A lysine projecting from a helix is the landmark of this site on a thioredoxin-like fold domain-containing protein from the Parcubacteria group. The binder is a nanobody, numbered sequentially along its chain rather than by an antibody scheme. All structures and effects on binding described here come from computer prediction, not from measurement.

Target: MAVVLQEISVPGCVDCARFKKLWVEKLSKEFSDAQFEEISAIEPEGQELVARHGIMASPGIVINGELFSVGPVNEKALREKLKRSSNNE

Starting nanobody: DVQLVESGGGLVQPGGSLRLSCAYSGSSFIVKAVDWYRQAPGKERELVAGISIGDGFLADSTNYADSVKGRFTISRDSAKNTVYLQMNSLKPEDTAVYYCNALMRRDDHYIHYWGQGTQVTVSS

The lysine, target K29, forms a salt bridge with binder D35 and a hydrogen bond with binder S52. A loop through target S32 leads on to a strand, where target F36 and E38 pair backbone to backbone with the binder's CDR3 loop. Every swap is in the binder, and each variant is built on the template, the best design so far.

## Variant 1: Positions 50, 52 and 103

The G50N, S52P, L103F variant is predicted to be a much worse binder than the template. In CDR2, G50 makes no steady contact, while S52 rests on target E25 and hydrogen-bonds to K29. In CDR3, L103 lies against target V24. Proline removes a hydroxyl and the other swaps add bulk, but the variant has no reliable pose to show which matters.

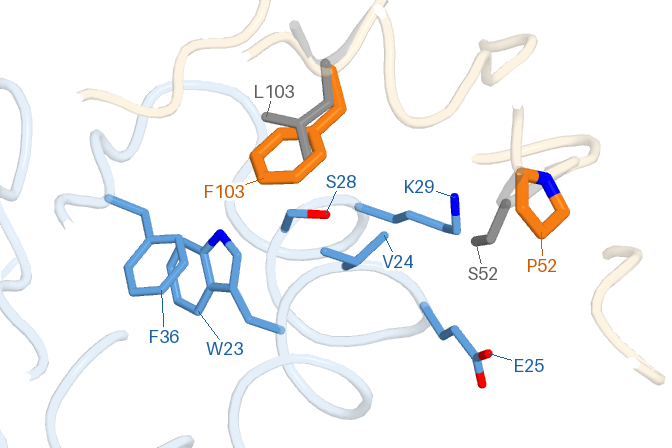
L103F and S52P, overlaid on the template's pose near target V24, E25 and K29, with old side chains gray, new ones orange and target residues blue. Here and below, any dashes link polar atoms that lie close in one sampled model; the description keeps to bonds found in a majority of the models.

## Variant 2: Positions 35 and 112

Next to the template, the D35Q, H112Q variant is expected to bind far less well. Glutamine cannot replace the charge that D35, in CDR1, offers target K29. It also lacks the ring of CDR3's H112, which nestles against target S28 and S32 and hydrogen-bonds to their backbone. Either loss could explain why no convincing complex emerges.

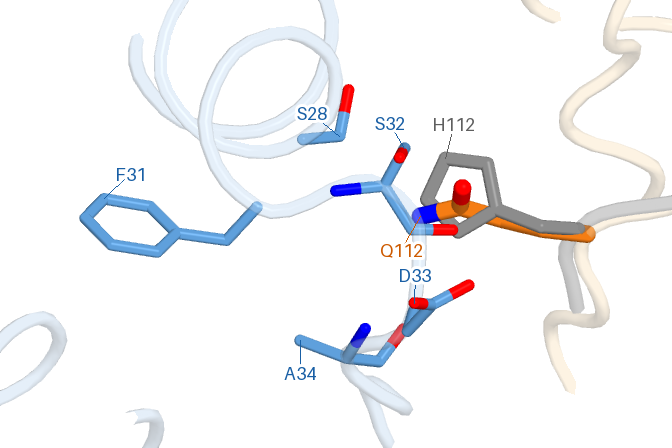
H112Q, overlaid on the template's pose beside target S28 and S32.

## Variant 3: Positions 105, 108 and 110

With R105H, D108E and Y110L, the modelled grip is much weaker. In the template's CDR3, R105 grazes target E38, while D108 and Y110 pair with the backbone of target E38 and F36. The new residues could in principle keep that pairing, so the uncertain pose may reflect side-chain changes, such as losing the ring against F36.

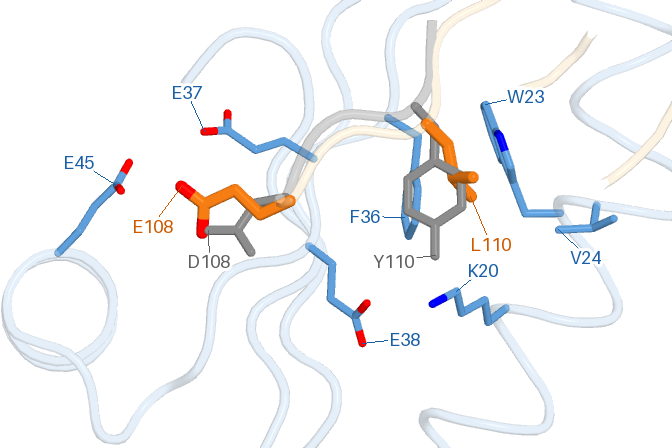
Y110L and D108E near target F36 and E38.

## Variant 4: Positions 35 and 110

Calculations indicate that D35K with Y110V strongly disfavors complex formation. A positive charge replaces the partner of target K29, and a short branched side chain replaces the ring on target F36. Repulsion and lost packing are both plausible, though no dependable pose is found.

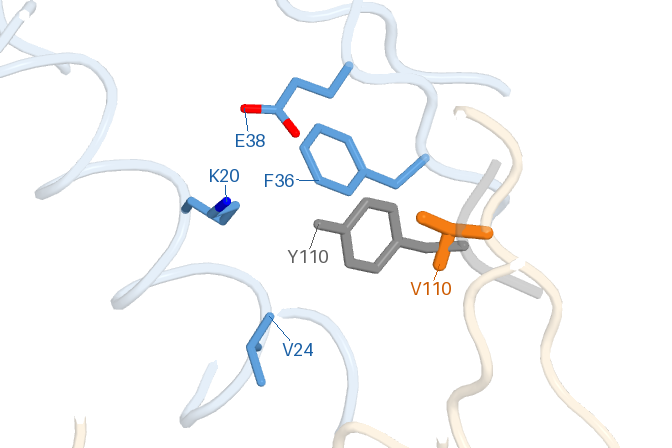
Y110V, overlaid on the template's pose near target K20, V24, F36 and E38.

## Variant 5: Positions 52, 108 and 110

The predicted effect of S52V, D108G and Y110S is sharply negative. Valine cannot make serine's hydrogen bond to target K29, and the other swaps strip side chains that lie on target E38 and F36. The binder's placement becomes uncertain, and the swaps cannot be judged separately. The starting design remains the template.

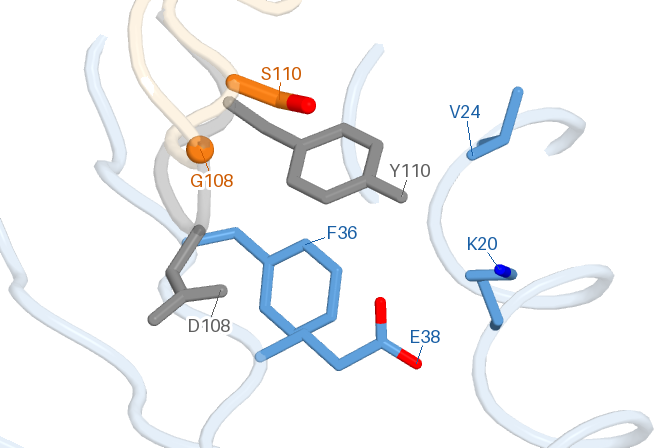
Y110S and D108G, overlaid on the template's pose near target F36 and E38.

## Variant 6: Positions 32 and 108

The K32M, D108G variant looks, by calculation, like a far better binder than the template. Binder K32 only brushes target V24, whereas methionine settles against it, a natural nonpolar pairing. G108 keeps the backbone hydrogen bond to target E38 while removing an acid from beside that glutamate. E38 gains a hydrogen bond from binder Y110 and a salt bridge with binder R105, although R105 also nears the like-charged target K20.

Better packing and relief of repulsion may both contribute. D108G also appears in variant 5, which suggests that the trouble there lies with its companions. K32M and D108G both enter the template.

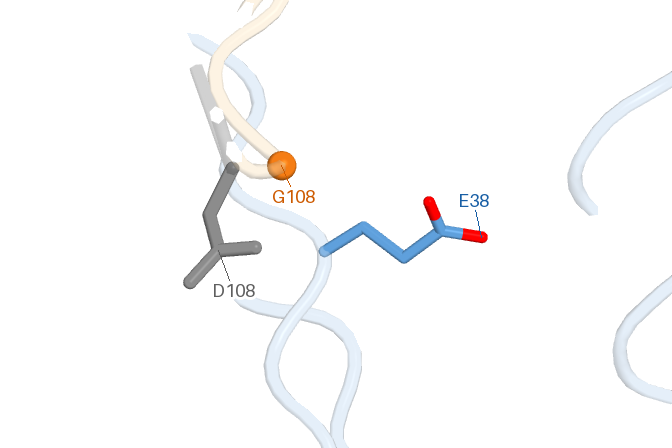
D108G beside target E38.

## Variant 7: Positions 109 and 110

Next to the new template, the H109Y, Y110W variant is predicted to bind about equally well. Tyrosine lies on target E37 as histidine does. Tryptophan keeps the hydrogen bonds to target F36 and E38 and reaches W23 and V24, but no longer packs against E38. Binder L103 loses V24, and binder R105 moves away from target K20. Gains and losses appear to cancel, and the template is unchanged.

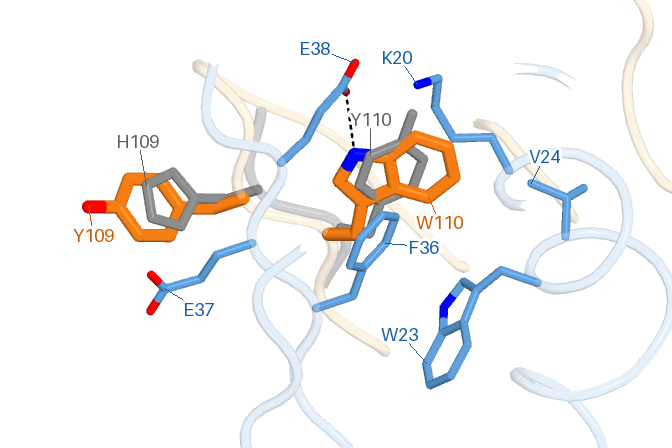
Y110W and H109Y among target K20, W23, V24, F36, E37 and E38.

## Variant 8: Positions 109 and 110 again

With H109R and Y110A, the binder is expected to hold the target far less well. Arginine might suit target E37, which H109 touches, but alanine cannot cover target K20, F36 and E38 as Y110 does. No trustworthy pose results. The contrast with variant 7 suggests that a large ring matters here.

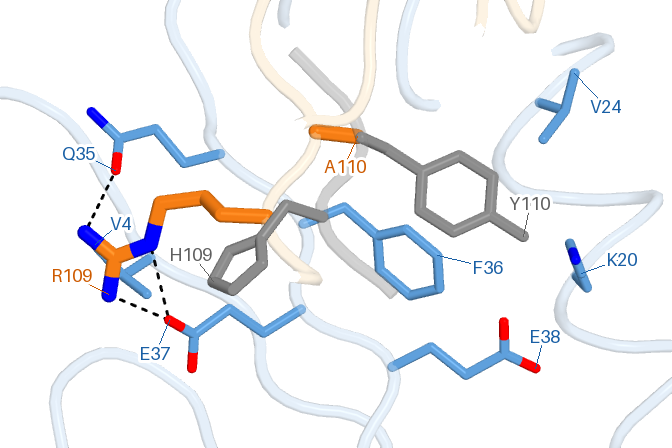
Y110A and H109R near target K20, F36, E37 and E38.

## Variant 9: Positions 35 and 52

Calculations indicate that D35Q with S52L weighs heavily against the complex. Target K29 is deprived of both the charge of binder D35 and the hydroxyl of binder S52. The model cannot place this variant with assurance, perhaps because the lysine is left poorly partnered.

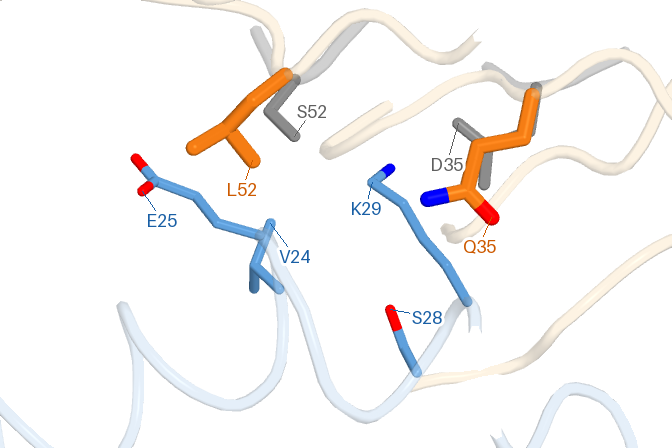
D35Q and S52L, overlaid on the template's pose near target E25 and K29.

## Variant 10: Positions 35 and 51

The computed effect of D35Y and I51L is strongly negative. CDR2's I51 scarcely reaches target K29, and leucine is a conservative replacement. Tyrosine, bulky and neutral, cannot maintain the salt bridge to K29, making it the likelier cause, although the pose is too uncertain to confirm this.

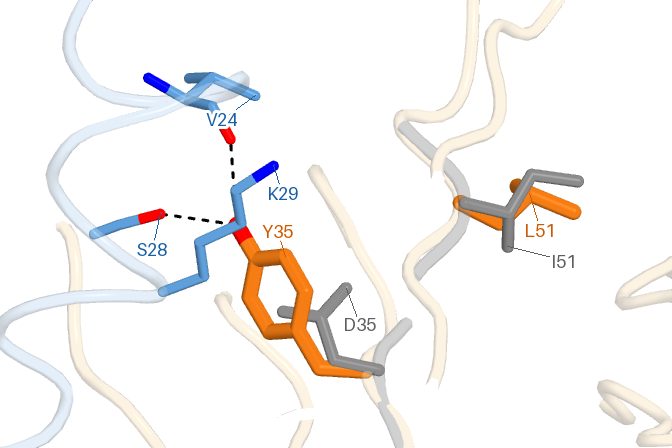
D35Y and I51L near target S28 and K29.

## Variant 11: Positions 32 and 110

The M32L, Y110S variant is modelled as a much poorer binder than the template. Leucine preserves the nonpolar character that M32 presents to target V24, but serine gives up the ring spanning target K20, F36 and E38. With no settled pose, suspicion falls mainly on that larger change.

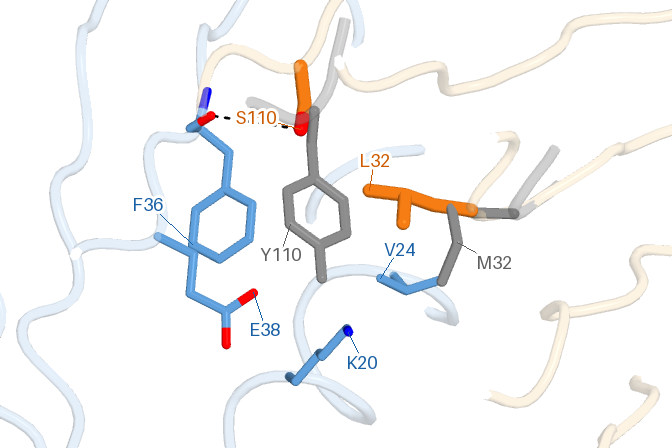
Y110S and M32L near target K20, V24, F36 and E38.

## Variant 12: Positions 52 and 110

Next to the template, the S52D, Y110E variant is predicted to bind far worse. Aspartate might pair with target K29, as serine does, but would sit near target E25. Glutamate replaces the ring with an acid beside target E38. Repulsion at either place could account for the absence of a credible pose.

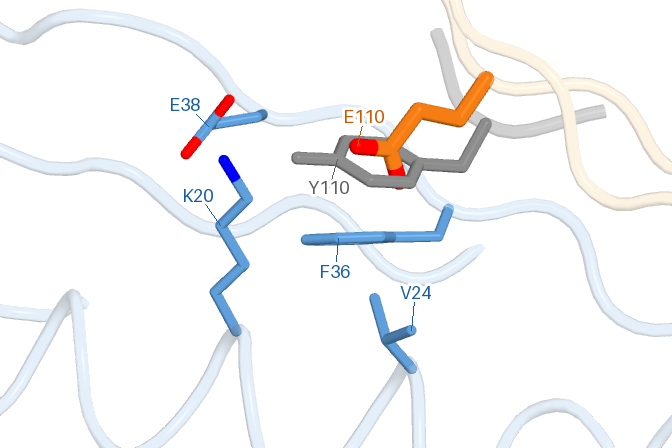
Y110E, overlaid on the template's pose near target K20, F36 and E38.

## Variant 13: Positions 109 and 112

With H109N and H112L, the computed grip is far weaker. The binder adopts a different pose: N109 has no lasting contact in place of histidine's with target E37, and L112 lies on target K21 and E25 instead of S28 and S32. Leucine's side chain cannot hydrogen-bond to the S28 backbone, so the histidine may help fix the binder's position.

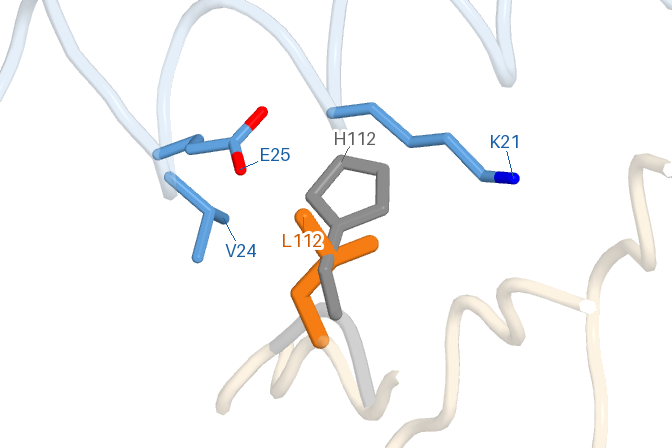
H112L near target K21, V24 and E25, with the template overlaid on the variant's pose.

## Variant 14: Positions 105, 110 and 112

Calculations indicate that R105Q, Y110S and H112D together greatly disfavor binding. Again the pose changes. Q105 and S110 make no steady contacts, abandoning target F36 and E38, while D112 leaves target S28 and S32 for a salt bridge with K21. That new charge pair apparently cannot repay the losses.

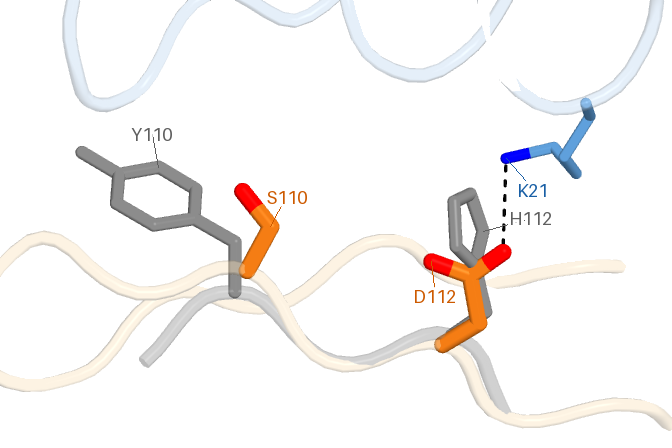
Y110S and H112D with target K21, the template overlaid on the variant's pose.

## Variant 15: Positions 108, 109 and 110

The predicted effect of G108Y, H109R and Y110S is markedly negative. Backbone pairing with the target strand survives. Y108 adds packing on target E37 and I39, R109 forms a salt bridge with E37, and binder S61 gains a hydrogen bond to target E25. S110 still touches target F36 but loses tyrosine's contacts with K20 and E38. Additional contacts, it seems, do not substitute for the ring.

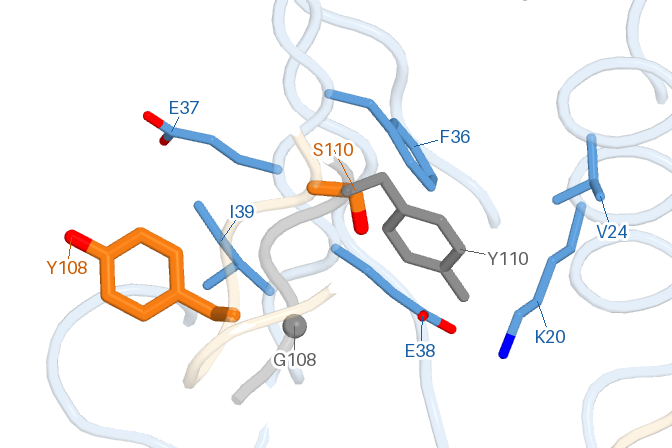
Y110S and G108Y near target K20, F36, E37, E38 and I39.

## Variant 16: Positions 51, 52 and 105

The I51V, S52T, R105E variant is predicted to be a better binder than the template. V51, like isoleucine, only skims target K29. T52 trades serine's hydrogen bond to K29 for packing on target E25. E105 has no steady contact, ending both arginine's salt bridge with target E38 and its closeness to K20, and binder Y110 stops packing on E38. Relief of repulsion or threonine's added methyl may help, but the contacts do not clearly explain the gain. All three swaps are kept.

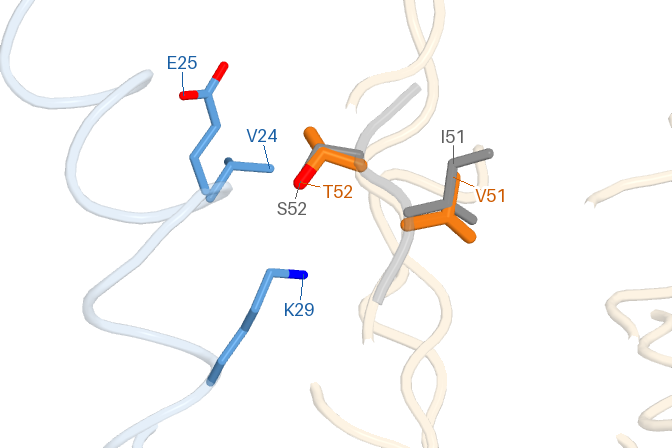
S52T and I51V near target V24, E25 and K29.

## What the target wants

The best design is variant 16, carrying K32M, I51V, S52T, R105E and D108G. Its modelled interface is confident, and it is predicted to bind far better than the starting nanobody.

Final nanobody: DVQLVESGGGLVQPGGSLRLSCAYSGSSFIVMAVDWYRQAPGKERELVAGVTIGDGFLADSTNYADSVKGRFTISRDSAKNTVYLQMNSLKPEDTAVYYCNALMERDGHYIHYWGQGTQVTVSS

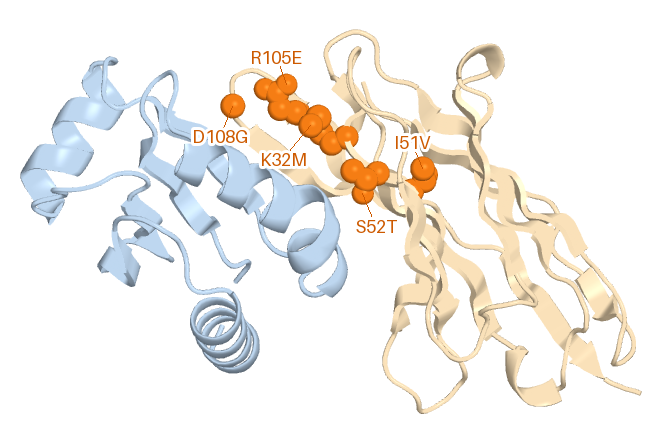
The final complex, with the target pale blue, the binder pale orange and side chains that differ from the start as orange spheres.

The predictions favor an aspartate at binder position 35 for target K29, with framework Y37, L47 and N63 around it. They favor a large aromatic hydrogen-bond donor at 110, tyrosine or tryptophan, over target K20 and F36 and within reach of E38. Histidine at 112 suits target S28 and S32, while framework W114 rests on S32 and R45 pairs with target D33.

Elsewhere, the favored designs cover target V24 with nonpolar M32 and L103, and pair CDR3 with the target strand, using glycine at 108 and a ring at 109. A small hydroxyl-bearing residue suits 52, and 105 need not be positive. The changes to avoid are removing the acid at 35, the ring at 110 or the histidine at 112. Each is always tested alongside other swaps, so its role is inferred, but every variant containing one is predicted to bind far worse.